The starting design is a 126-residue nanobody (VHH) that meets its target, superoxide dismutase from Pantoea, with all three CDR loops. CDR3 runs along a target strand and into the adjoining loop, while CDR1 and CDR2 lie between that strand and a helix. All structures and outcomes described here are model predictions, not measurements.

Target sequence: MKFLVLLTPVAGRDPAEFRPYAVAEMQAVWNDYKAGALREIYFSPSPLIVSVIYETSARDELETLVARLPMVEADLLSVQIVEMGPMHSFEVLFAPTAA

Starting nanobody: QVQLVESGGGLVQAGGSLRLSCAVSGRTDNVLVHGWFRQAPGKEREFVATILWFRGRLLYADSVKGRFTISRDTAKNMVFLQMNSLKIEDTALYYCAVSLTYRAKRLRLPSDYDYWGQGTQVTVSS

Structure prediction before any mutation:
Amino acid sequence: MKFLVLLTPVAGRDPAEFRPYAVAEMQAVWNDYKAGALREIYFSPSPLIVSVIYETSARDELETLVARLPMVEADLLSVQIVEMGPMHSFEVLFAPTAA
Amino acid sequence: QVQLVESGGGLVQAGGSLRLSCAVSGRTDNVLVHGWFRQAPGKEREFVATILWFRGRLLYADSVKGRFTISRDTAKNMVFLQMNSLKIEDTALYYCAVSLTYRAKRLRLPSDYDYWGQGTQVTVSS
């Protein structure tokens, strides 16, 4: 199963609150990458969003990995999850001529 | 879009029990938080209970702790509120709510929730 996870700073947090977690957060990301669950990660500065592509065998596995991120546990990041599937609309390119 | 429909409200004597249900439909795979709120006549909407998408982590208002239980059936996209030992002050319109955003804390405000049901009336008589 493939997921887009959006991580955004909780409103009103001082940027200095994030600094103590920086190494632990990156270590957790690296560990999930080495395990093959975290596939891609990107940073957007305006608005500040971290976008992560996960691939896991079950939604419960994804949920556990995301909930354990140090900055999520510390209530510094908000989480949104979008489950993704195949782009079925490509099928229109291979369908017989429409009746 | 997510649609919510509450049911199970009604009249009950003090000390009795009711079970509220919330059917969740639409883009349910994006839902991260389920909550119950209530509004008595002339009062603001107040927090009752919340259940998170992972590990079934639960939060309750102090006024209902030990008497109410929130649960869910993810296979059926249903959320429940079991209300025991009901008191007259529990009389209210009960709302189911969901959020597409998760935070580790601060899930007790109506502004933390994105979609709401129409409400189901619970009336507790003496």
């Amino acid at each position: 199963m493939k997921f887009l996870v959006l991580l955004t700073p909780v409103a009103g947090r001082d940027p200095a609150e994030f600094r103590p977690y920086a190494v632990a957060e990156m270590q957790a990301v690296w560990n999930d990458y080495k395990a093959g669950a975290l596939r891609e990660i990107y940073f957007s500065p305006s608005p500040l969003i971290v976008s992560v592509i996960y691939e896991t065998s079950a939604r419960d596995e994804l949920e556990t990995l995301v909930a354990r991120l140090p900055m999520v546990e510390a209530d510094l990041l908000s989480v949104q999850i979008v489950e993704m599937g195949p782009m079925h609309s490509f099928e229109v390119l291979f369908a017989p001529t429409a009746a | 879009q997510v649609q919510l429909v509450e049911s199970g409200g009604g009249l009950v004597q003090a000390g009795g029990s009711l079970r509220l249900s919330c059917a969740v439909s639409g883009r349910t795979d994006n839902v991260l938080v389920h909550g119950w709120f209530r509004q008595a006549p002339g009062k603001e909407r107040e927090f009752v209970a919340t259940i998170l998408w992972f590990r079934g982590r639960l939060l309750y208002a102090d006024s209902v702790k030990g008497r109410f239980t929130i649960s869910r059936d993810t296979a059926k996209n249903m959320v429940f509120l079991q209300m025991n030992s009901l008191k007259i002050e529990d009389t209210a319109l009960y709302y189911c709510a969901v959020s597409l955003t998760y935070r580790a804390k601060r899930l007790r405000l109506p502004s933390d929730y994105d979609y709401w049901g129409q409400g189901t009336q619970v009336t507790v008589s003496s």

Numbering is sequential along each chain and follows no antibody scheme. In CDR3, Tyr102 pairs its backbone with that of target Val79, Arg103 forms a salt bridge with target Asp75, and Lys105 contacts the same aspartate. In CDR2, Trp53 and Phe54 rest on the helix around target Glu63, and in CDR1, Leu32 covers target Gln80 and Ile81. Each variant carries substitutions in the nanobody and is compared with the incumbent, the best design so far.

p.Lys105Asn is predicted to be unfavorable. Lys105 lies against target Asp75 and hydrogen-bonds to it through the backbone, whereas the variant cannot be placed reliably. In this setting, the long, positive side chain may help hold CDR3 beside the acidic residue. The starting design remains the incumbent.

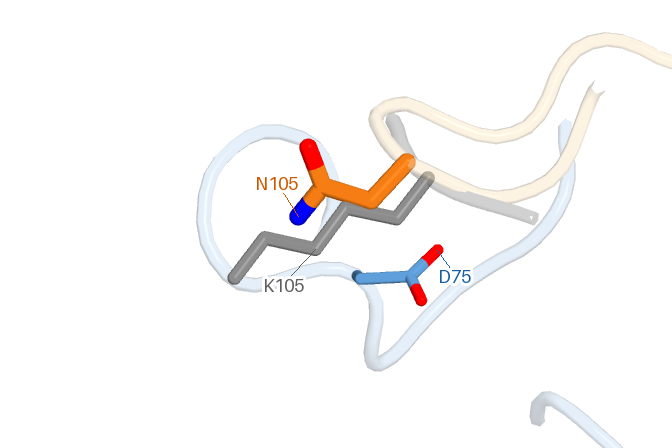
p.Lys105Asn beside target Asp75, with the old side chain in gray, the new one in orange and target residues in blue. In every panel, a dashed line is a polar contact in that particular model; a bond that most other predictions lack is treated as absent in the text.

When p.Asp29Ser + p.Asn30Ser + p.Phe54Leu is introduced, predicted binding improves. In CDR1, Ser29 keeps the backbone hydrogen bond to target Arg59 and removes a negative charge near target Glu83, while Ser30 only grazes target Ile81. In CDR2, Leu54 contacts target Asp60, where Phe54 lay on Glu63 and Ala67. Reduced repulsion may contribute, but the effects cannot be separated. All three substitutions are carried forward.

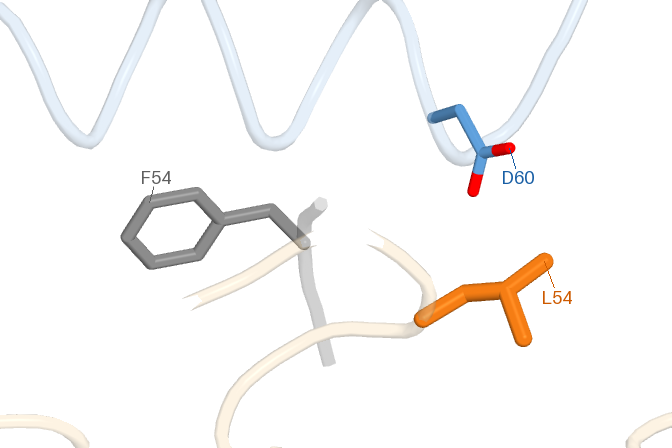
p.Phe54Leu and target Asp60, with the old binder superposed on the new pose.

The result for p.Trp53Val is a large predicted improvement. Trp53 spans target Glu63 and Ile81, and valine only brushes Glu63, but its neighbors gain. Ser30 now hydrogen-bonds to the backbone of target Ile81, Leu32 reaches target Val79, and Arg55 hydrogen-bonds to the backbone of target Ala67. The bulky indole probably kept both loops from settling. This variant becomes the incumbent.

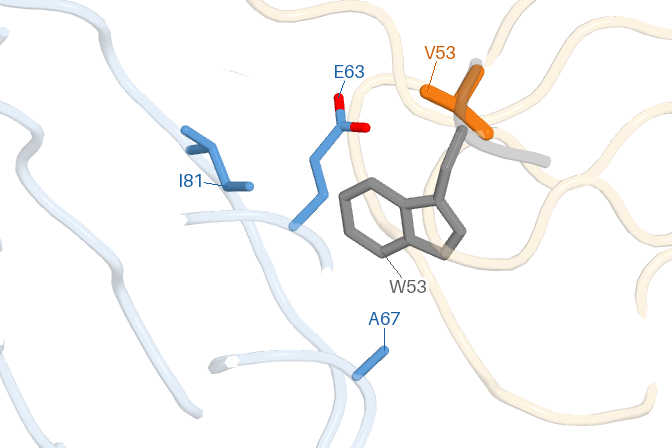
p.Trp53Val with target Glu63, Ala67 and Ile81.

p.Val53Arg + p.Leu100Ser + p.Lys105Arg is strongly unfavorable in the prediction. Arg53 and Arg105 form salt bridges with target Glu63 and Asp75, but also approach the like charges of target Arg59 and Arg13, respectively. Ser100 stays peripheral. Although Leu54 gains helix contacts, the hydrogen bonds from Ser30 to target Ile81 and from Thr101 to target Gln80 disappear. The new salt bridges apparently do not repay these costs, and the set is discarded.

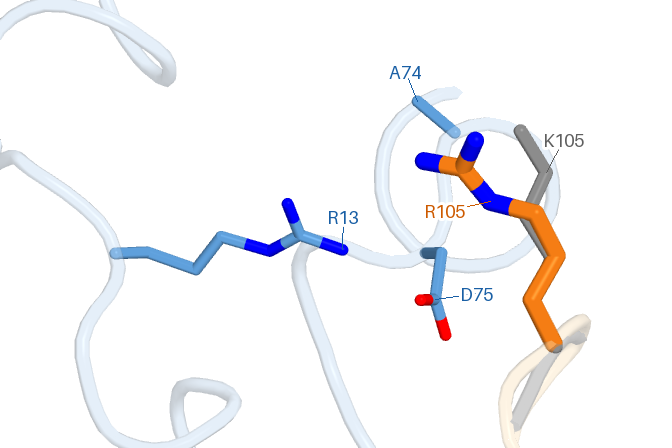
p.Lys105Arg with target Arg13, Ala74 and Asp75.

When p.Arg103Val enters the incumbent, predicted binding is greatly weakened. Arg103 lies along target Val10 and Ser78 and pairs with Asp75, despite the nearby target Arg13. Valine has neither the reach nor the charge to do this, which may be why no dependable binding geometry emerges. Arginine is kept.

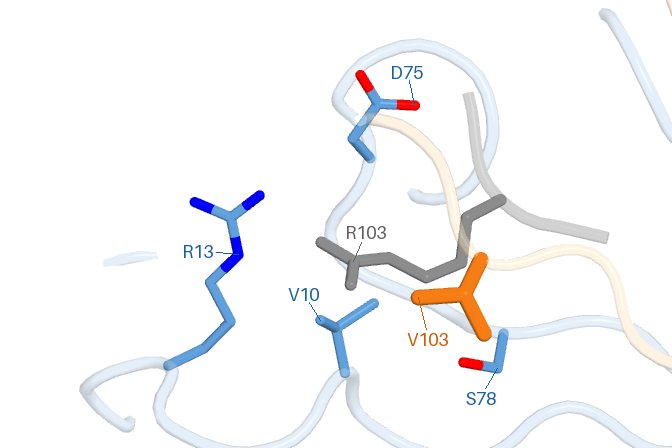
p.Arg103Val with target Val10, Arg13, Asp75 and Ser78.

p.Lys105Asn, now made in the current incumbent, is a large predicted setback. The lysine still touches target Asp75 and hydrogen-bonds to it, and the variant's placement is again uncertain. The changes so far in CDR1 and CDR2 do not appear to compensate, so the incumbent stands.

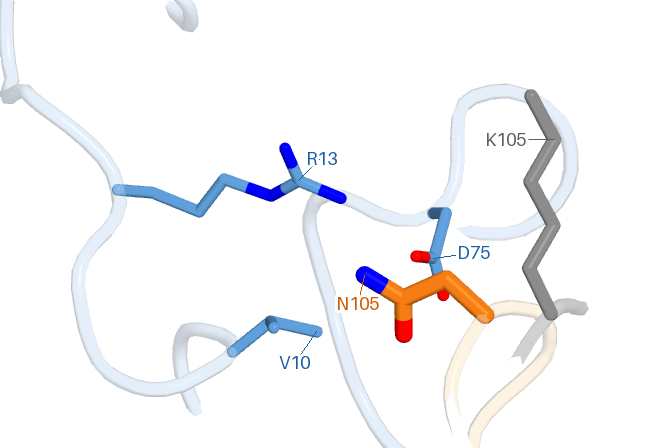
p.Lys105Asn with target Val10, Arg13 and Asp75, the variant superposed on the earlier design's pose.

p.Ser30Asn + p.Val31Ile + p.His34Leu is computed to be unfavorable. Asn30 skims the target strand without serine's hydrogen bond to Ile81, and Arg55 loses its bond to target Ala67. Position 31 remains marginal near target Arg59, and position 34 has no stable contact either way. The lost bonds are a plausible cause, and the set is dropped.

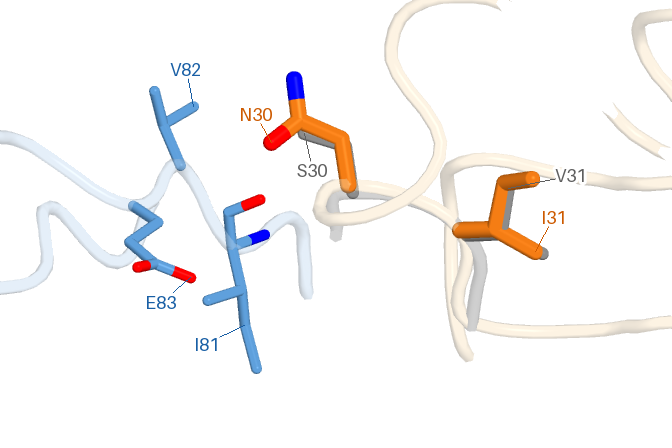
p.Ser30Asn and p.Val31Ile with target Ile81, Val82 and Glu83.

With p.Arg55Gly + p.Lys105Asn + p.Leu107Phe, predicted binding is improved. Gly55 gives up arginine's hydrogen bond to target Ala67 and salt bridge with target Glu73, but Val53 now sits against target Glu63 and Leu54 against Ala67. Asn105 touches target Asp75 without lysine's backbone bond, and position 107 stays off the interface. Glycine may let CDR2 settle closer, though no substitution is isolated. Asn105, twice unfavorable alone, evidently depends on context. This variant becomes the incumbent.

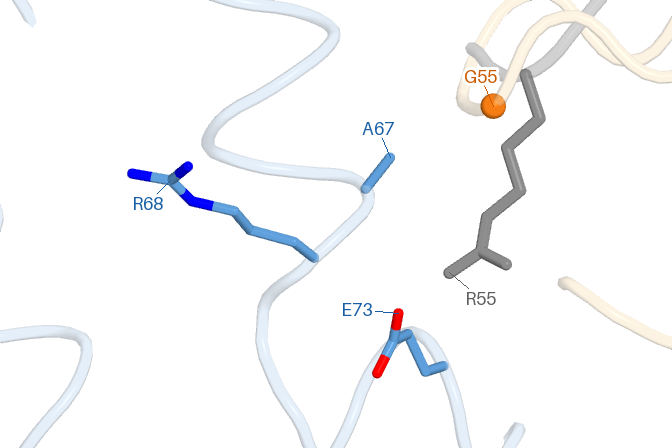
p.Arg55Gly with target Ala67, Arg68 and Glu73.

The outcome for p.Ser29Tyr + p.Leu100Pro + p.Ala104Leu is a large predicted setback. Tyr29 trades the backbone hydrogen bond to target Arg59 for contact with target Gln80 and Val82, and Ser30 pairs backbones with target Ile81. Leu104 still touches target Asp75 but loses alanine's backbone bond to it. Pro100 remains peripheral, although it could constrain CDR3. The added contacts seem not to offset the lost bonds, and none of these substitutions is kept.

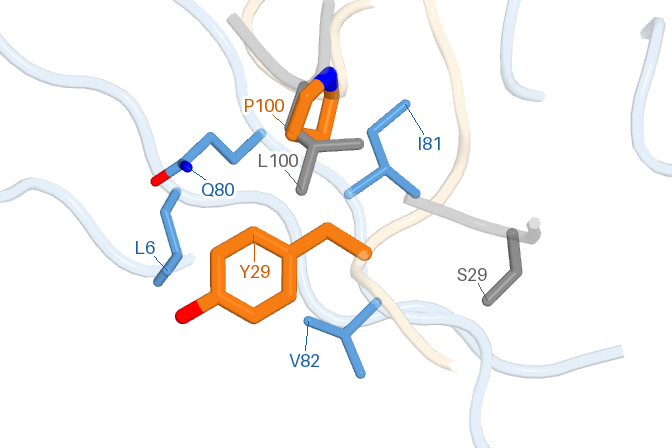
p.Ser29Tyr and p.Leu100Pro with target Leu6, Gln80, Ile81 and Val82, the old binder superposed on the new pose.

p.Leu32Asn + p.Thr101Val + p.Tyr102Ile is predicted to be strongly unfavorable, and the complex has no trustworthy arrangement. The set puts a polar group where Leu32 covers target Val79 through Ile81, removes the hydroxyl of Thr101, which bonds to target Gln80, and takes the Tyr102 ring from target Val72 and Val79. Any of these could loosen the hold on the strand. The incumbent is retained.

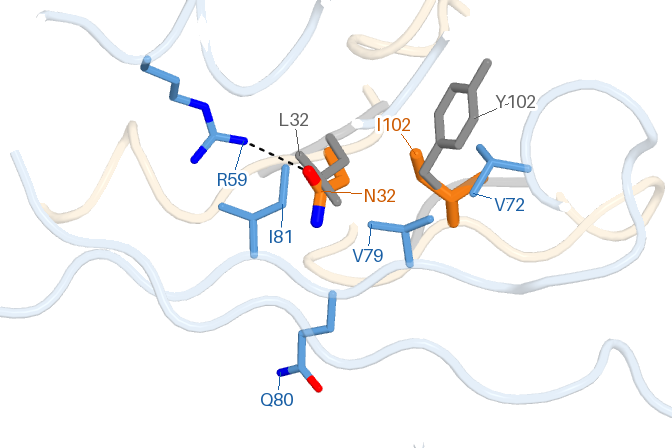
p.Leu32Asn and p.Tyr102Ile with target Arg59, Val72, Val79, Gln80 and Ile81.

When p.Leu54Phe is introduced, predicted binding weakens sharply. Leucine fits against target Glu63, Ala67 and Val79. Phenylalanine keeps these contacts and adds Val66 and Ile81, but Asn105 leaves target Asp75. The ring may shift the whole nanobody at the expense of CDR3, so more local contact need not mean a better fit. Leucine stays.

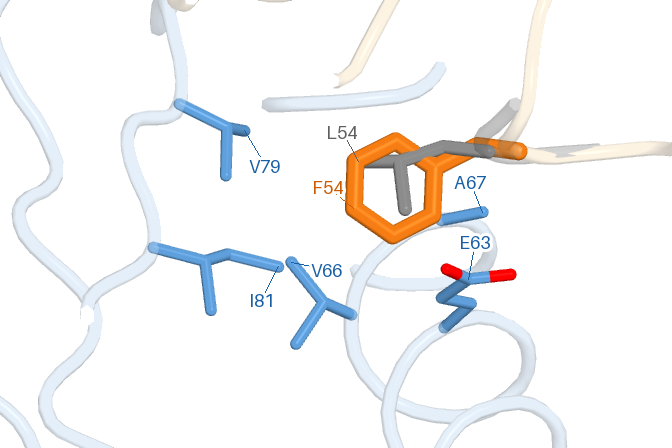
p.Leu54Phe with target Glu63, Val66, Ala67, Val79 and Ile81.

p.Ser30Leu + p.Leu54Gly + p.Tyr102Asn amounts to a large predicted setback, with no reliable placement. It removes the serine that bonds to target Ile81, the leucine between the target's helix and strand, and the aromatic ring on target Val72 and Val79. Each CDR loses a likely support, so no single cause can be assigned. The variant is discarded.

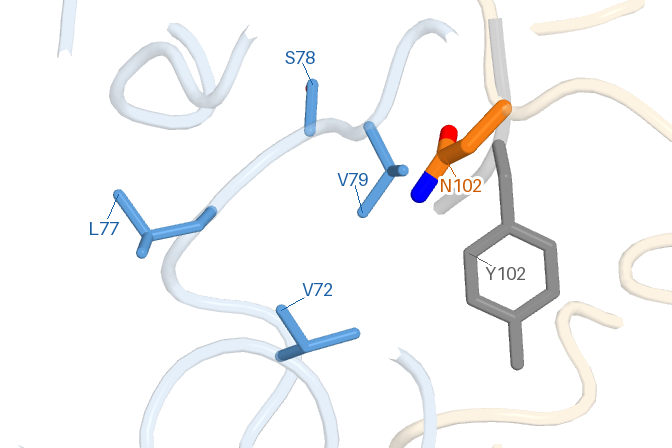
p.Tyr102Asn with target Val72, Leu77, Ser78 and Val79.

p.Leu54Tyr is strongly unfavorable by prediction, and the nanobody's position becomes uncertain. Tyrosine brings a ring and a hydroxyl to the largely nonpolar patch that leucine occupies by target Ala67 and Val79. Taken with the phenylalanine result, this suggests a poor fit for aromatic side chains. Leucine is again retained.

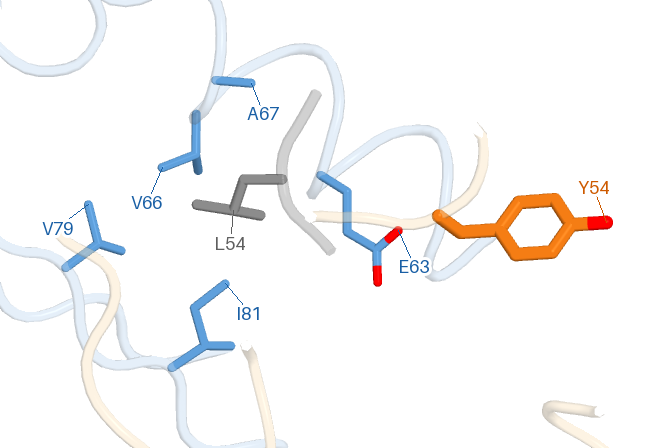
p.Leu54Tyr with target Glu63, Val66, Ala67, Val79 and Ile81, the variant superposed on the earlier design's pose.

When p.Gly55Leu is introduced, computed binding is weakened. Leucine rests on target Ala67, which glycine hardly reaches, but Val53 loses its contact with target Glu63. That contact was also missing with Arg55, suggesting that a long side chain here props CDR2 away from the helix. Glycine is kept.

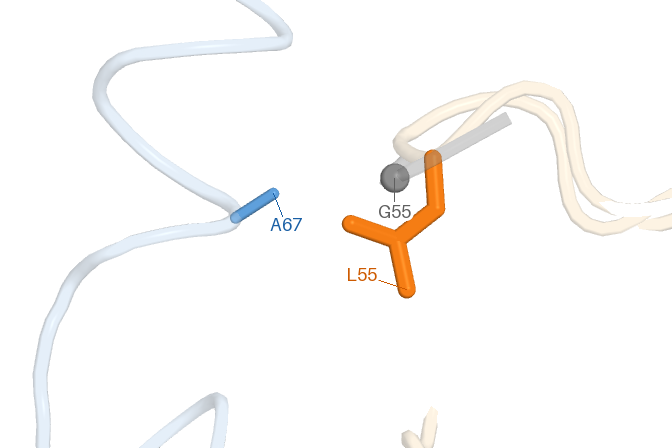
p.Gly55Leu beside target Ala67.

The result for p.Thr101Tyr is a predicted setback. Tyrosine preserves a hydrogen bond to target Gln80 and also leans on that residue, so the contacts do not explain the decline. Threonine stays.

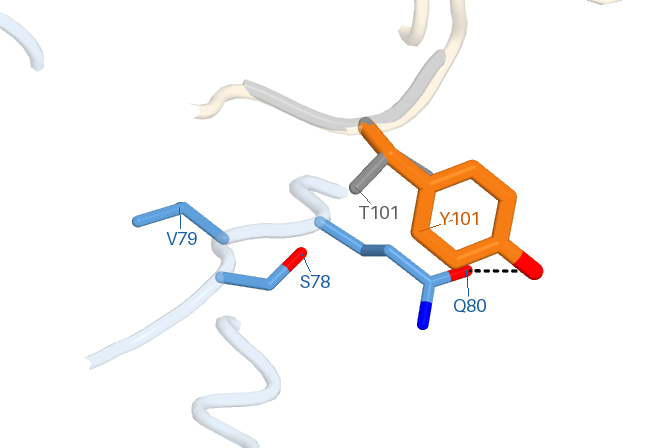
p.Thr101Tyr with target Ser78, Val79 and Gln80.

p.Arg103Leu is modelled as strongly unfavorable. Leucine still touches target Ser78 but loses Val10 and the Asp75 salt bridge, and Leu54 parts from target Ala67. Relief from the like charge of target Arg13 seems insufficient. As with valine, the inference is that this position needs arginine's length and charge, and the incumbent stands.

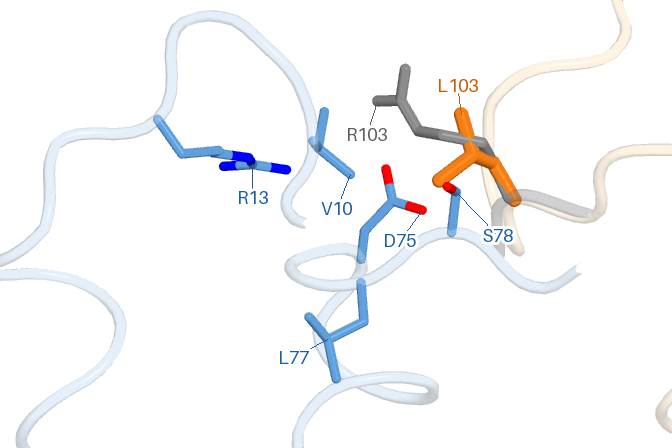
p.Arg103Leu with target Val10, Arg13, Asp75, Leu77 and Ser78.

With p.Ser30Leu + p.Val31Glu + p.Leu32Trp, predicted binding is much weaker and the complex is poorly defined. Leu30 lacks a hydroxyl for the target Ile81 backbone, and Trp32 may crowd the strand that leucine covers. Any attraction between Glu31 and target Arg59, which valine only grazes, does not rescue the set, and it is dropped.

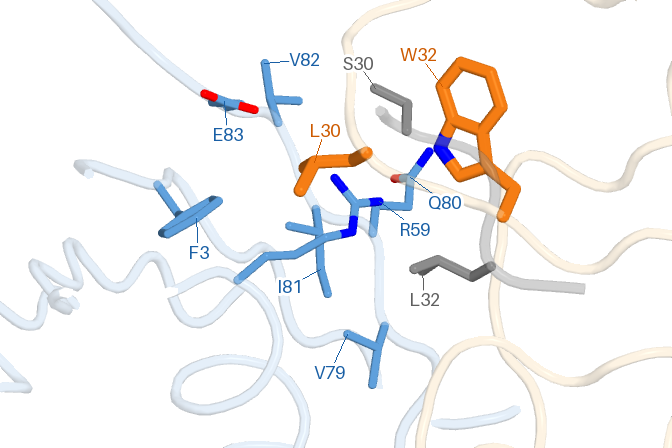
p.Leu32Trp and p.Ser30Leu with target Phe3, Arg59 and Val79 through Glu83.

p.Ser30Asn + p.Leu100Glu + p.Asn105Gly is a large predicted setback. Asn30 again misses the bond to target Ile81, Glu100 stays peripheral, and Gly105 scarcely reaches target Asp75. Val53 also leaves target Glu63, and Thr101 loses its bond to target Gln80. The loosening appears to span all three loops, and the incumbent is unchanged.

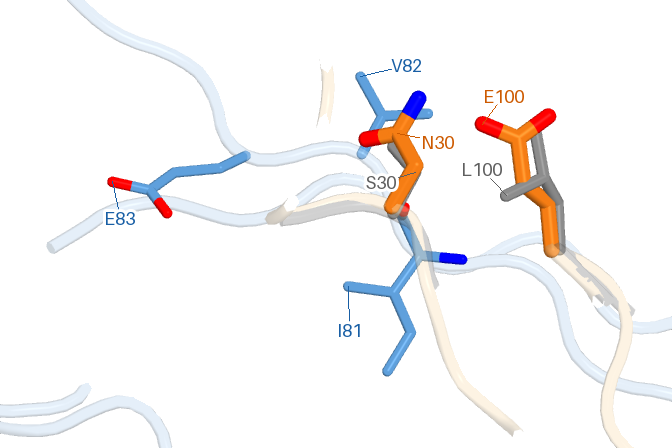
p.Ser30Asn and p.Leu100Glu with target Ile81, Val82 and Glu83.

The best design overall is p.Asp29Ser + p.Asn30Ser + p.Trp53Val + p.Phe54Leu + p.Arg55Gly + p.Lys105Asn + p.Leu107Phe. It is predicted to bind far better than the start, through a confidently modelled interface.

Final nanobody: QVQLVESGGGLVQAGGSLRLSCAVSGRTSSVLVHGWFRQAPGKEREFVATILVLGGRLLYADSVKGRFTISRDTAKNMVFLQMNSLKIEDTALYYCAVSLTYRANRFRLPSDYDYWGQGTQVTVSS

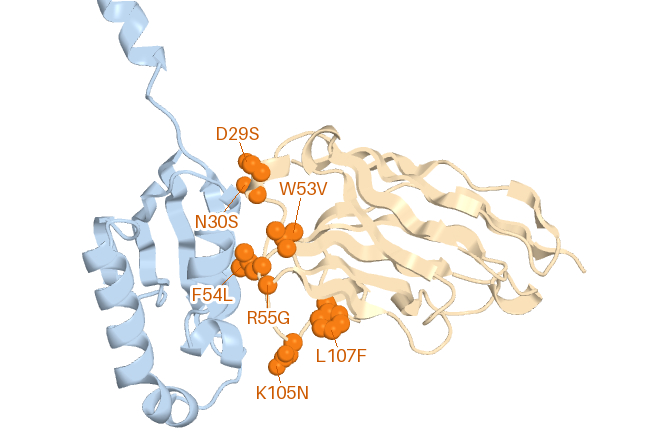
The final complex, with the target in pale blue, the nanobody in pale orange and side chains that differ from the start as orange spheres.

The predictions favor a binder that follows the target strand from Ser78 to Ile81 and anchors at Asp75. In CDR3, Arg103 supplies the long, positive side chain for that aspartate, with Ala104 bonding to it through the backbone and Asn105 tolerated only in context. Thr101 offers a compact polar partner for target Gln80, and Tyr102 combines backbone pairing with an aromatic ring over target Val72 and Val79. In CDR1, the favored pattern is small, uncharged Ser29 and Ser30, bonding to target Arg59 and Ile81, with nonpolar Leu32 on the strand. The support for these CDR1 residues, Tyr102 and Ala104 comes only from combined substitutions. Against the target helix, the predictions favor a compact CDR2, with valine at 53, leucine at 54 and glycine at 55. They disfavor aromatic bulk at 53, 54 or 101, aliphatic replacements for Arg103, and added contacts or salt bridges that cost existing interactions elsewhere.